The surface that this binder covers is mostly helical, and it mixes two characters. Nonpolar side chains and a histidine form a patch that can take greasy or aromatic partners, while a generous scatter of acids around them invites positive charge. A loop near the end of the target chain, with a proline and small residues, closes one edge. The target is YjbR protein from Actinomycetes, and the binder is a nanobody, which reaches it with three loops, CDR1, CDR2 and CDR3. The structures and the effects on binding described here are all calculated from models; none is an experimental measurement.

Target sequence: MPDRPDVPPALVERLRGLLRFPECHEEDAWTGVRWRVRKATVAHVFGGEDQLFRVTFRAEPQEVRAFEHLGHPYFRAGWGVDAVGVVLDGGTDWDEMAELLTDSYCIQAPRQLADAVDRPEPAG

Starting binder sequence: QVQLQESGGGLVQAGGSLRLSCKASGITLRFAFTTWYRQAPGKERELVALIINVGKTFTVDSVKGRFTISRDNVQNTVYLEMNNLKPEDTAVYYCNAYERRRREEYWGQGTQVTVSS

Predicted starting complex, target first:
């Protein structure tokens, strides 16, 4: 069994609030907690051996490359999968997290569901 | 229809400054990743700087401290401020925008920057 440090309930609750999308459900994973739409993973929160908590989510290849250039708190998640992660700490920008998780949902969800939650144009 | 229009290039002496503009229509750059590339004669196009939708930026080491990328959301324009220009900065500079909702990449026509020694 791999090591699976518990993710603090407060972090899970915060992410749950950002992931209230149609047909998006929360489940326990081998390590941490993940959110899925149908069979596609939208987000996965877990700890590491260093006890830093991380959330991973989907992004397009161009975005993954940009996040890699930016560096911490961003990191490329998984080889060969277009996924990005963010190290969560006291400096986490939760408004940005809301945007990133919404974008991940829109990548993973069936088009009809994604169209229902796409961000509107910015208010003036 | 999406358009990216670069402007602000020209001829400048070494040590001088220019500000490039990339004005967009048909997309909102606040929700795009915008990248400046450049291509010098006989060389491959290379990334210079980028700004992501939430405003975080990256600049390559060869121009760090000299070039600054920024975005004006009201004008829907991304800028590249270029200071202390060197002859090796001579290139055609291209604006690129990647917009996630459409999953489309857009390119401007390029603007020439020529730095004389």
């Amino acid at each position: 069994m791999p090591d699976r440090p518990d993710v603090p309930p407060a972090l899970v609750e915060r992410l749950r609030g950002l992931l209230r999308f149609p047909e998006c459900h929360e489940e326990d994973a081998w390590t941490g907690v993940r959110w899925r739409v149908r069979k596609a993973t939208v987000a996965h929160v877990f700890g590491g051996e260093d006890q830093l908590f991380r959330v991973t989510f989907r992004a397009e290849p161009q975005e993954v490359r940009a996040f890699e250039h930016l560096g911490h708190p961003y990191f490329r998640a998984g080889w060969g999968v277009d996924a990005v992660g963010v190290v969560l700490d006291g400096g986490t920008d939760w408004d940005e997290m809301a945007e990133l998780l919404t974008d991940s949902y829109c990548i993973q969800a069936p088009r009809q569901l994604a169209d229902a939650v796409d961000r509107p144009e910015p208010a003036g | 229809q999406v358009q990216l229009q670069e402007s602000g290039g020209g001829l400048v002496q070494a040590g001088g400054s220019l500000r490039l503009s990339c004005k967009a229509s048909g997309i909102t750059l606040r929700f795009a990743f915008t990248t400046w590339y450049r291509q010098a004669p006989g060389k491959e196009r290379e990334l210079v700087a980028l700004i992501i939708n939430v405003g975080k930026t990256f600049t390559v080491d060869s121009v760090k401290g000299r070039f600054t990328i920024s975005r004006d959301n009201v004008q829907n324009t991304v800028y590249l401020e270029m200071n202390n220009l060197k002859p090796e900065d001579t290139a055609v500079y291209y604006c690129n925008a990647y917009e996630r909702r459409r999953r489309e990449e857009y390119w401007g026509q390029g603007t020439q920057v020529t730095v004389s020694s």

Binder residues are numbered straight along the chain shown, not by an antibody scheme. In the starting model, binder F33, L50, I52 and F58 cover the nonpolar patch around target A66, F67, H69 and L70. Binder R30, K56, R100 and R103 pair with target acids, and binder T28 and F31 lie against the loop at target P122. Each step below makes one or more edits to the working design, which changes only when a step improves on it.

The first step is in CDR2. What does V54I do, adding a little bulk to a nonpolar side chain?

Result: the edit is predicted to bind worse, and the working design stays as it was. V54 rests against target E96, whereas the model finds no reliable placement for the variant. Both side chains are nonpolar and similar in size, so the contacts don't explain the loss.

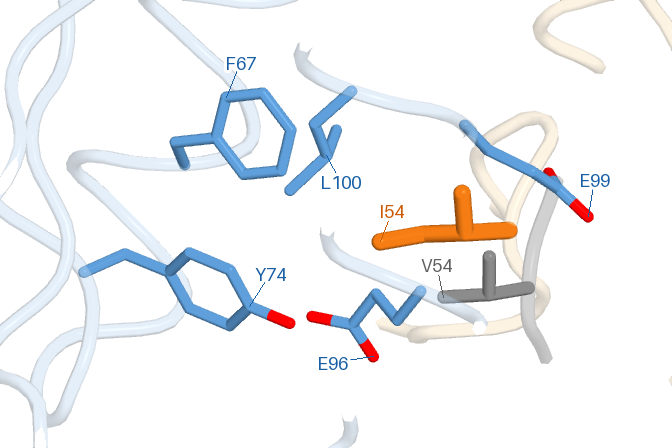
V54I on the binder, with the old side chain in gray, the new one in orange and target residues F67, Y74, E96, E99 and L100 in blue. Only one of the repeated predictions is pictured each time, with dashes for its possible hydrogen bonds; the text follows the consensus of the predictions, so the two can differ.

Next, still in CDR2, what follows if a positive side chain becomes a negative one, K56D?

Result: a large predicted loss, so K56 is kept. It lies along target L70 and Y74, hydrogen-bonds to Y74 and forms a salt bridge with target E96. With D56 the modelled complex is no longer dependable. A likely reason is charge: aspartate would face E96 with a like charge.

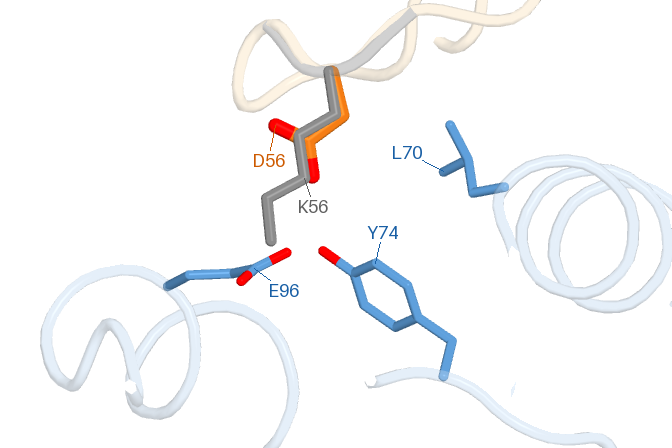
K56D laid onto the earlier design's pose, with target residues L70, Y74 and E96.

What happens when three edits arrive together: T28V in CDR1, N53K in CDR2 and R101K in CDR3?

Result: the trio underperforms in silico by a wide margin and is dropped. Before it, T28 touches target P122, N53 hydrogen-bonds to target E99, and R101 lies on target D118 and hydrogen-bonds to the backbone of target R119. Afterwards no binding arrangement is predicted with confidence. Nothing here separates the three edits, so the blame can't be assigned to any one.

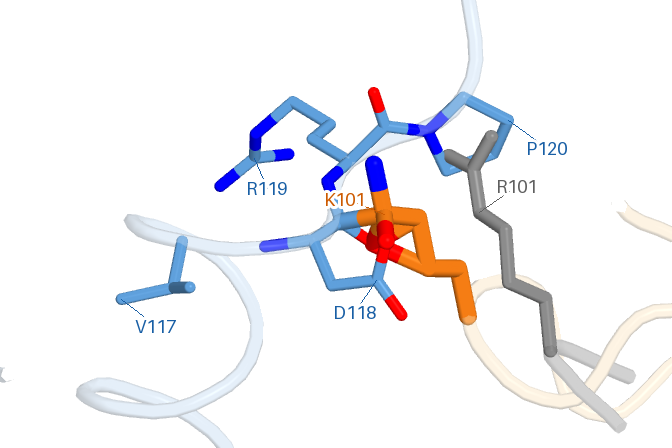
R101K, one of three simultaneous edits, with target residues V117, D118, R119 and P120.

At position 58 in CDR2, can a nonpolar side chain without a ring do the job of phenylalanine, as in F58L?

Result: this edit is computed to be unfavorable, and F58 remains. The phenylalanine sits against target H69; the leucine variant yields no trustworthy pose. Leucine is nonpolar too, so the missing aromatic ring is the likelier cause.

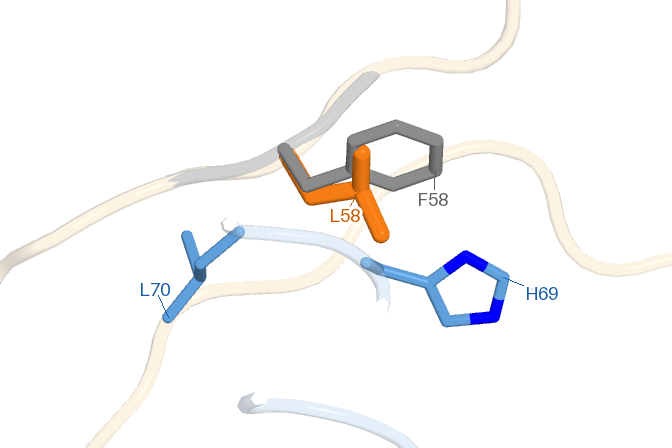
F58L laid onto the earlier design's pose, with target residues H69 and L70.

In CDR3, what does R103I do, replacing a charged side chain with a nonpolar one?

Result: the predicted effect is negative, and R103 is retained. It has a salt bridge with target E60 and a hydrogen bond to the backbone of target C106, and I103 keeps no lasting contact with the target. Binder R30, V54 and R100 pick up new touches on target P122, E99 and E60 respectively, but these don't make up the difference. Isoleucine has no charge to offer E60, which probably accounts for the loss.

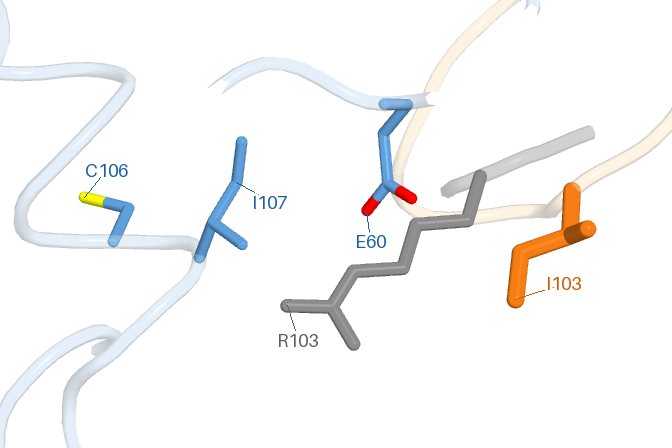
R103I in CDR3, with target residues E60, C106 and I107.

CDR1 also has an aromatic residue near the target's end loop. How does F31I fare there?

Result: much worse, by prediction, and the working design is unchanged. F31 leans on target R119 and P122, while the variant's position on the target can't be modelled with confidence. Isoleucine is nonpolar but lacks a ring, so lost aromatic contact may be the reason.

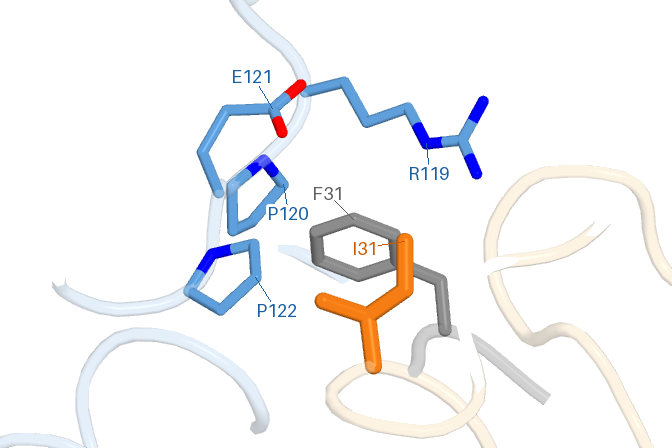
F31I in CDR1, with target residues R119, P120, E121 and P122.

What if a nonpolar CDR2 residue becomes smaller and more polar, I52T?

Result: a heavy predicted loss, and I52 stays. It fits against target F67 and L70, two nonpolar side chains; with T52 the model gives no convincing complex. Threonine's polarity and smaller nonpolar surface suit that neighborhood less well, which plausibly explains the drop.

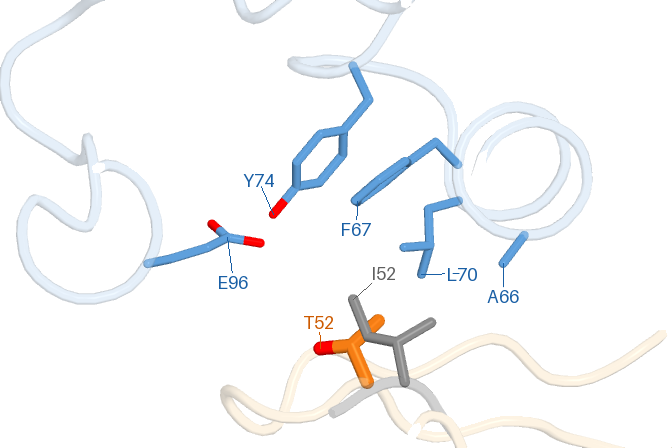
I52T in CDR2, with target residues A66, F67, L70, Y74 and E96.

The target has many acids nearby, so could a positive charge serve at position 50 of CDR2, as L50R?

Result: it is computed to be strongly unfavorable, and L50 is kept. The leucine lies on target A66 and H69, and no dependable pose emerges for R50. Neither of those residues is an acid, so a long charged side chain probably gives up nonpolar contact without a partner for its charge.

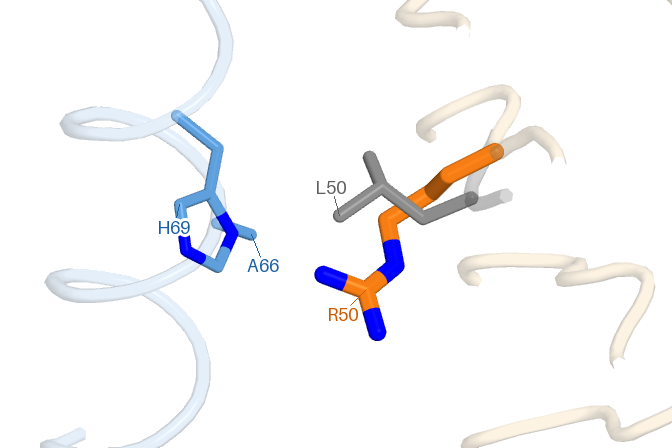
L50R in CDR2, with target residues A66 and H69.

L29, in CDR1, has no steady contact with the target. What does L29R do?

Result: the edit outperforms the working design in silico, and R29 is carried forward. The new side chain forms a salt bridge with target E121, an acid that the leucine leaves unused. Other contacts shift: binder F33 gains target Q62 and loses F67, I52 gains Y74, and R100 gains L100 but loses its salt bridge with D103. The K56 hydrogen bond to Y74 also goes. Opposite charges at R29 and E121 offer the simplest explanation for the net gain.

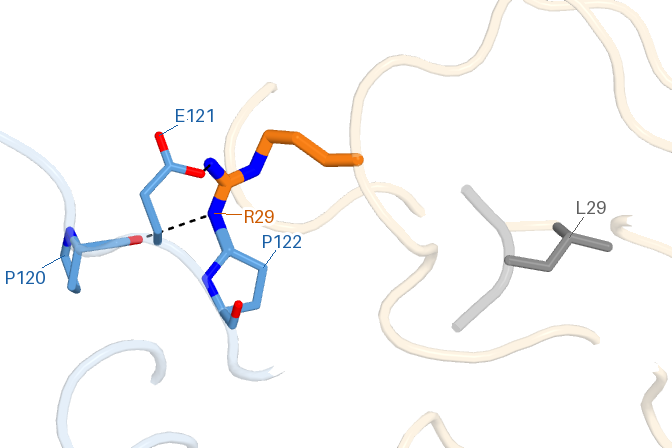
L29R in CDR1, the old binder laid onto the new pose, with target residues P120, E121 and P122.

With R29 in place, how does V54I behave on this new background?

Result: no real change is predicted, and V54 stays in the working design. Valine and isoleucine alike rest against target D93. That unchanged contact fits the neutral outcome, and shows that an edit's predicted effect can depend on the design around it.

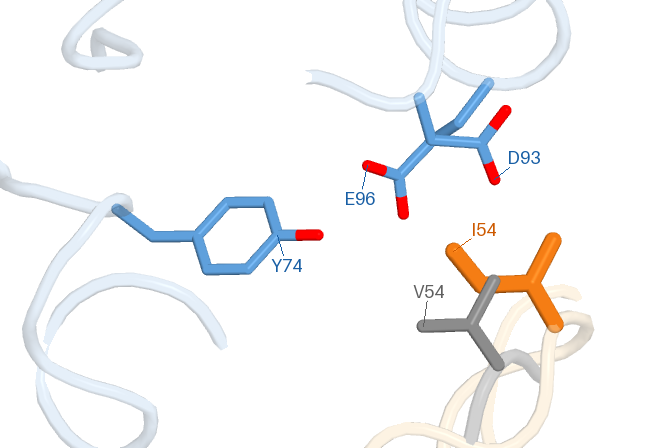
V54I on the design carrying R29, with target residues Y74, D93 and E96.

What do three edits do together: R30I in CDR1, with V54I and F58Y in CDR2?

Result: a large predicted gain, and all three are carried forward. R30 touches target G124 and hydrogen-bonds to its backbone; I30 only grazes target P122, A123 and G124. I54 reaches E96 as well as D93, while Y58 keeps its place on H69 and L70. Elsewhere, N53 regains a hydrogen bond to E99, L50 regains H69 and R100 regains E63, though R29 loses its modelled salt bridge with E121 and R100 loses L100. V54I alone was neutral on this same background, so it doesn't account for the gain by itself; the trio leaves the other shares open.

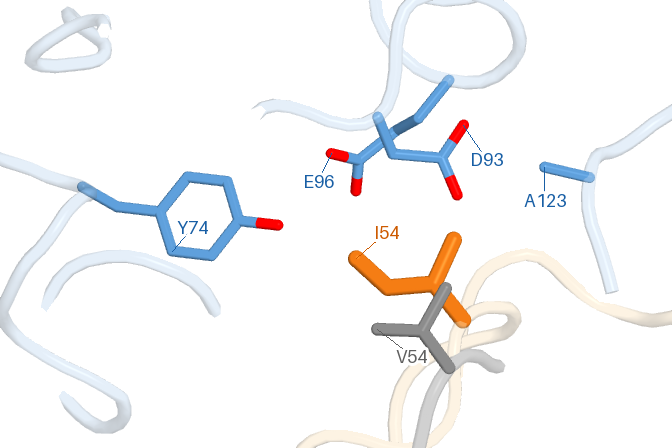
V54I, made together with R30I and F58Y, with target residues Y74, D93, E96 and A123.

Another trio follows: F33I in CDR1, with L50R and K56I in CDR2. What is their joint effect?

Result: they are predicted to bind far worse, and none is kept. F33 covers target Q62, E63 and A66, L50 covers H69 and L70, and K56 lies by L70, P73 and Y74 with a hydrogen bond to the backbone of H72. The edited binder has no well-defined modelled position. L50R was also costly alone in the starting design, but this trio can't show how much each edit contributes.

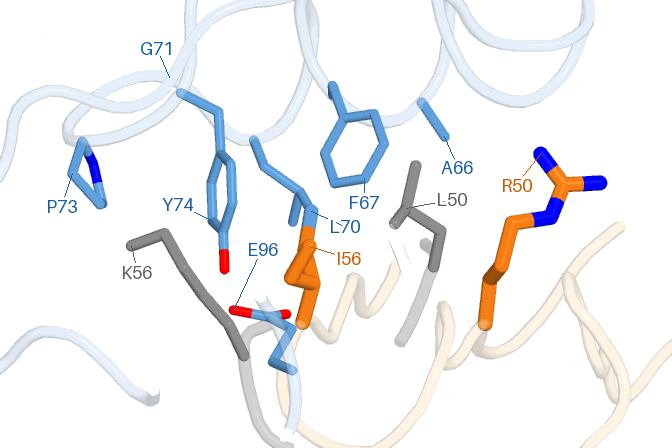
K56I and L50R, made together with F33I, with target residues A66, F67, L70, G71, P73, Y74 and E96.

R102 sits in an arginine-rich stretch of CDR3 without steady target contact. What does R102L do?

Result: the predicted effect is positive, and L102 joins the working design. Leucine makes no steady contact either, and K56 even loses its touch on target L70 and its hydrogen bond to the backbone of H72. The contacts therefore don't explain the improvement.

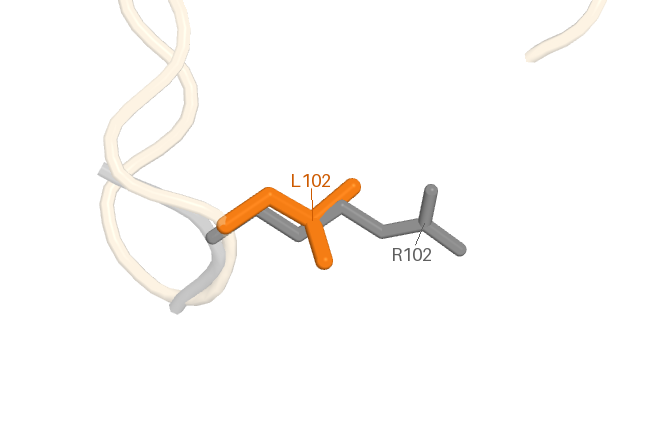
R102L in CDR3, where no target residue is close enough to be drawn.

Two places earlier in the same loop, can an aromatic side chain replace a charged one, as in R100Y?

Result: a severe predicted loss, so R100 remains. The arginine lies against target E63 and D103 and forms salt bridges with E63 and E99; with Y100 the model can't place the binder reliably. Tyrosine can make polar contacts but carries no positive charge, a likely handicap among three acids.

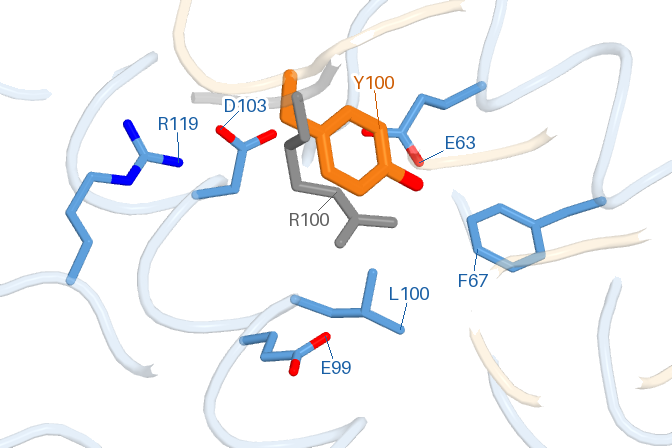
R100Y laid onto the earlier design's pose, with target residues E63, F67, E99, L100, D103 and R119.

At the edge of CDR2, what does the polar-for-polar edit T57N do?

Result: it underperforms in silico, and T57 stays. Threonine and asparagine make the same faint contact with target L70. K56 gains L70, P73 and the backbone of H72, but N53 loses its hydrogen bond to E99. That lost bond may contribute, although the mixed contacts leave the cause uncertain.

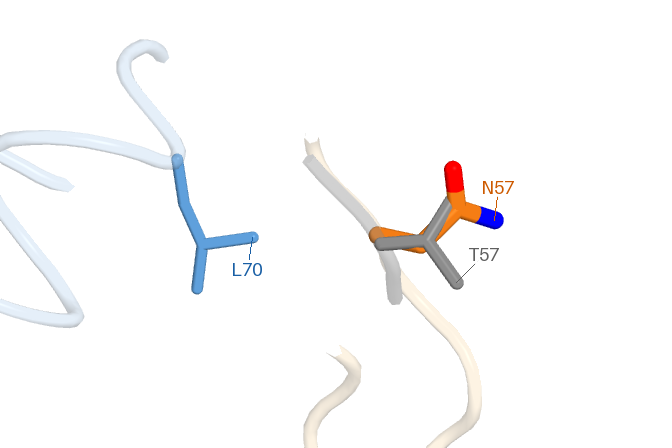
T57N in CDR2, with target residue L70.

The working design now carries Y58. Does its hydroxyl matter, as tested by Y58F?

Result: the prediction is essentially level, and Y58 is kept. Both rings lie on target H69 and L70. The shared aromatic ring probably matters more here than the hydroxyl.

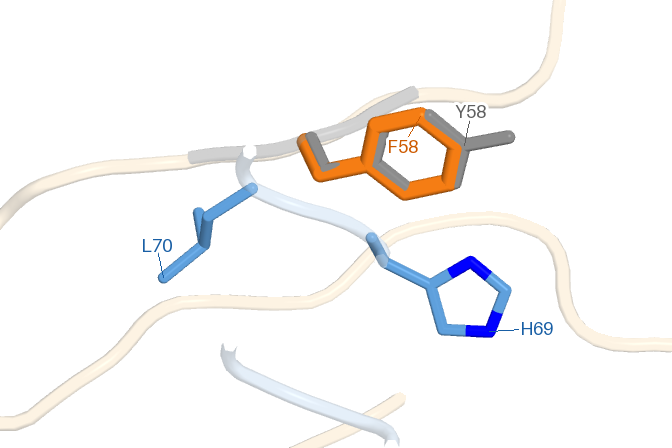
Y58F in CDR2, with target residues H69 and L70.

Position 30 in CDR1 now holds isoleucine. What happens if arginine returns, I30R?

Result: the reversal is computed to be unfavorable, so I30 stays. Its light touches on target P122, A123 and G124 disappear, and R30 finds no steady partner. N53 also loses hydrogen bonds to E99 and to the backbone of A123. A nonpolar side chain probably suits this uncharged edge better than arginine does.

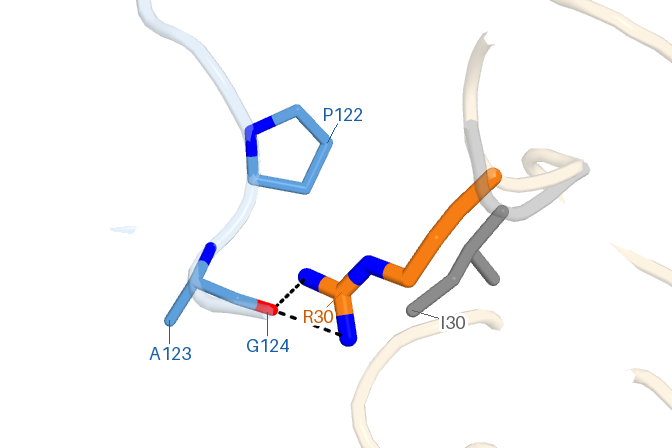
I30R in CDR1, with target residues P122, A123 and G124.

The best design overall is therefore the one carrying L29R, R30I, V54I, F58Y and R102L, with a large predicted gain over the start.

Final binder sequence: QVQLQESGGGLVQAGGSLRLSCKASGITRIFAFTTWYRQAPGKERELVALIINIGKTYTVDSVKGRFTISRDNVQNTVYLEMNNLKPEDTAVYYCNAYERRLREEYWGQGTQVTVSS

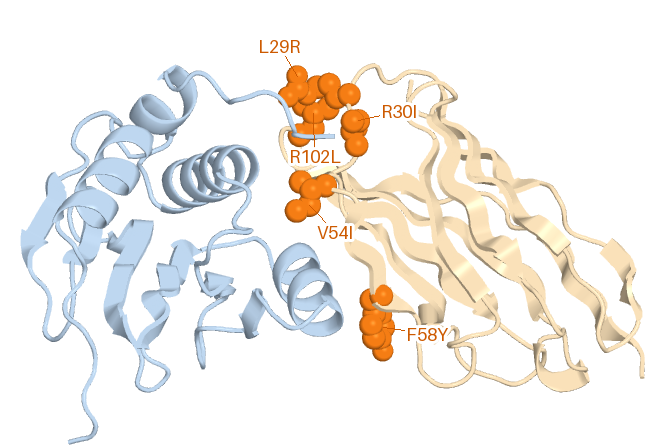
The whole final complex, with the target in pale blue, the binder in pale orange and the side chains that differ from the start as orange spheres.

What does this target want from a binder? At its nonpolar patch, the predictions favor L50 and I52 in CDR2: arginine at 50 and threonine at 52 are each costly in the starting design. Position 58 favors an aromatic ring over H69 and L70, with tyrosine and phenylalanine nearly equal and leucine worse. F33 covers Q62, E63 and A66 in the final model, but was edited only within a losing trio, so its own importance is unproven.

Around that patch, the acids favor well-placed positive charge. R100 serves E63 and E99, R103 serves E60 and D103, and R29 pairs with E121 again in the final model. At 56, lysine is favored over aspartate; isoleucine was tried only in company. More arginine is not automatically better: it is unfavorable at 50, and at 30 isoleucine is preferred once the other gains are in place. R102L helps for reasons the contacts don't reveal.

Some lessons need care. N53 bonds to E99 and the backbone of A123 in the final model, which makes it worth keeping, but its direct replacement was never isolated. F31 looked important at the start, yet is not among the final design's main contacts. V54I went from harmful to neutral as the background changed. On balance, the predictions favor keeping the nonpolar and aromatic core, matching positive side chains to specific acids, and avoiding both negative charge near E96 and charge placed where no partner awaits it.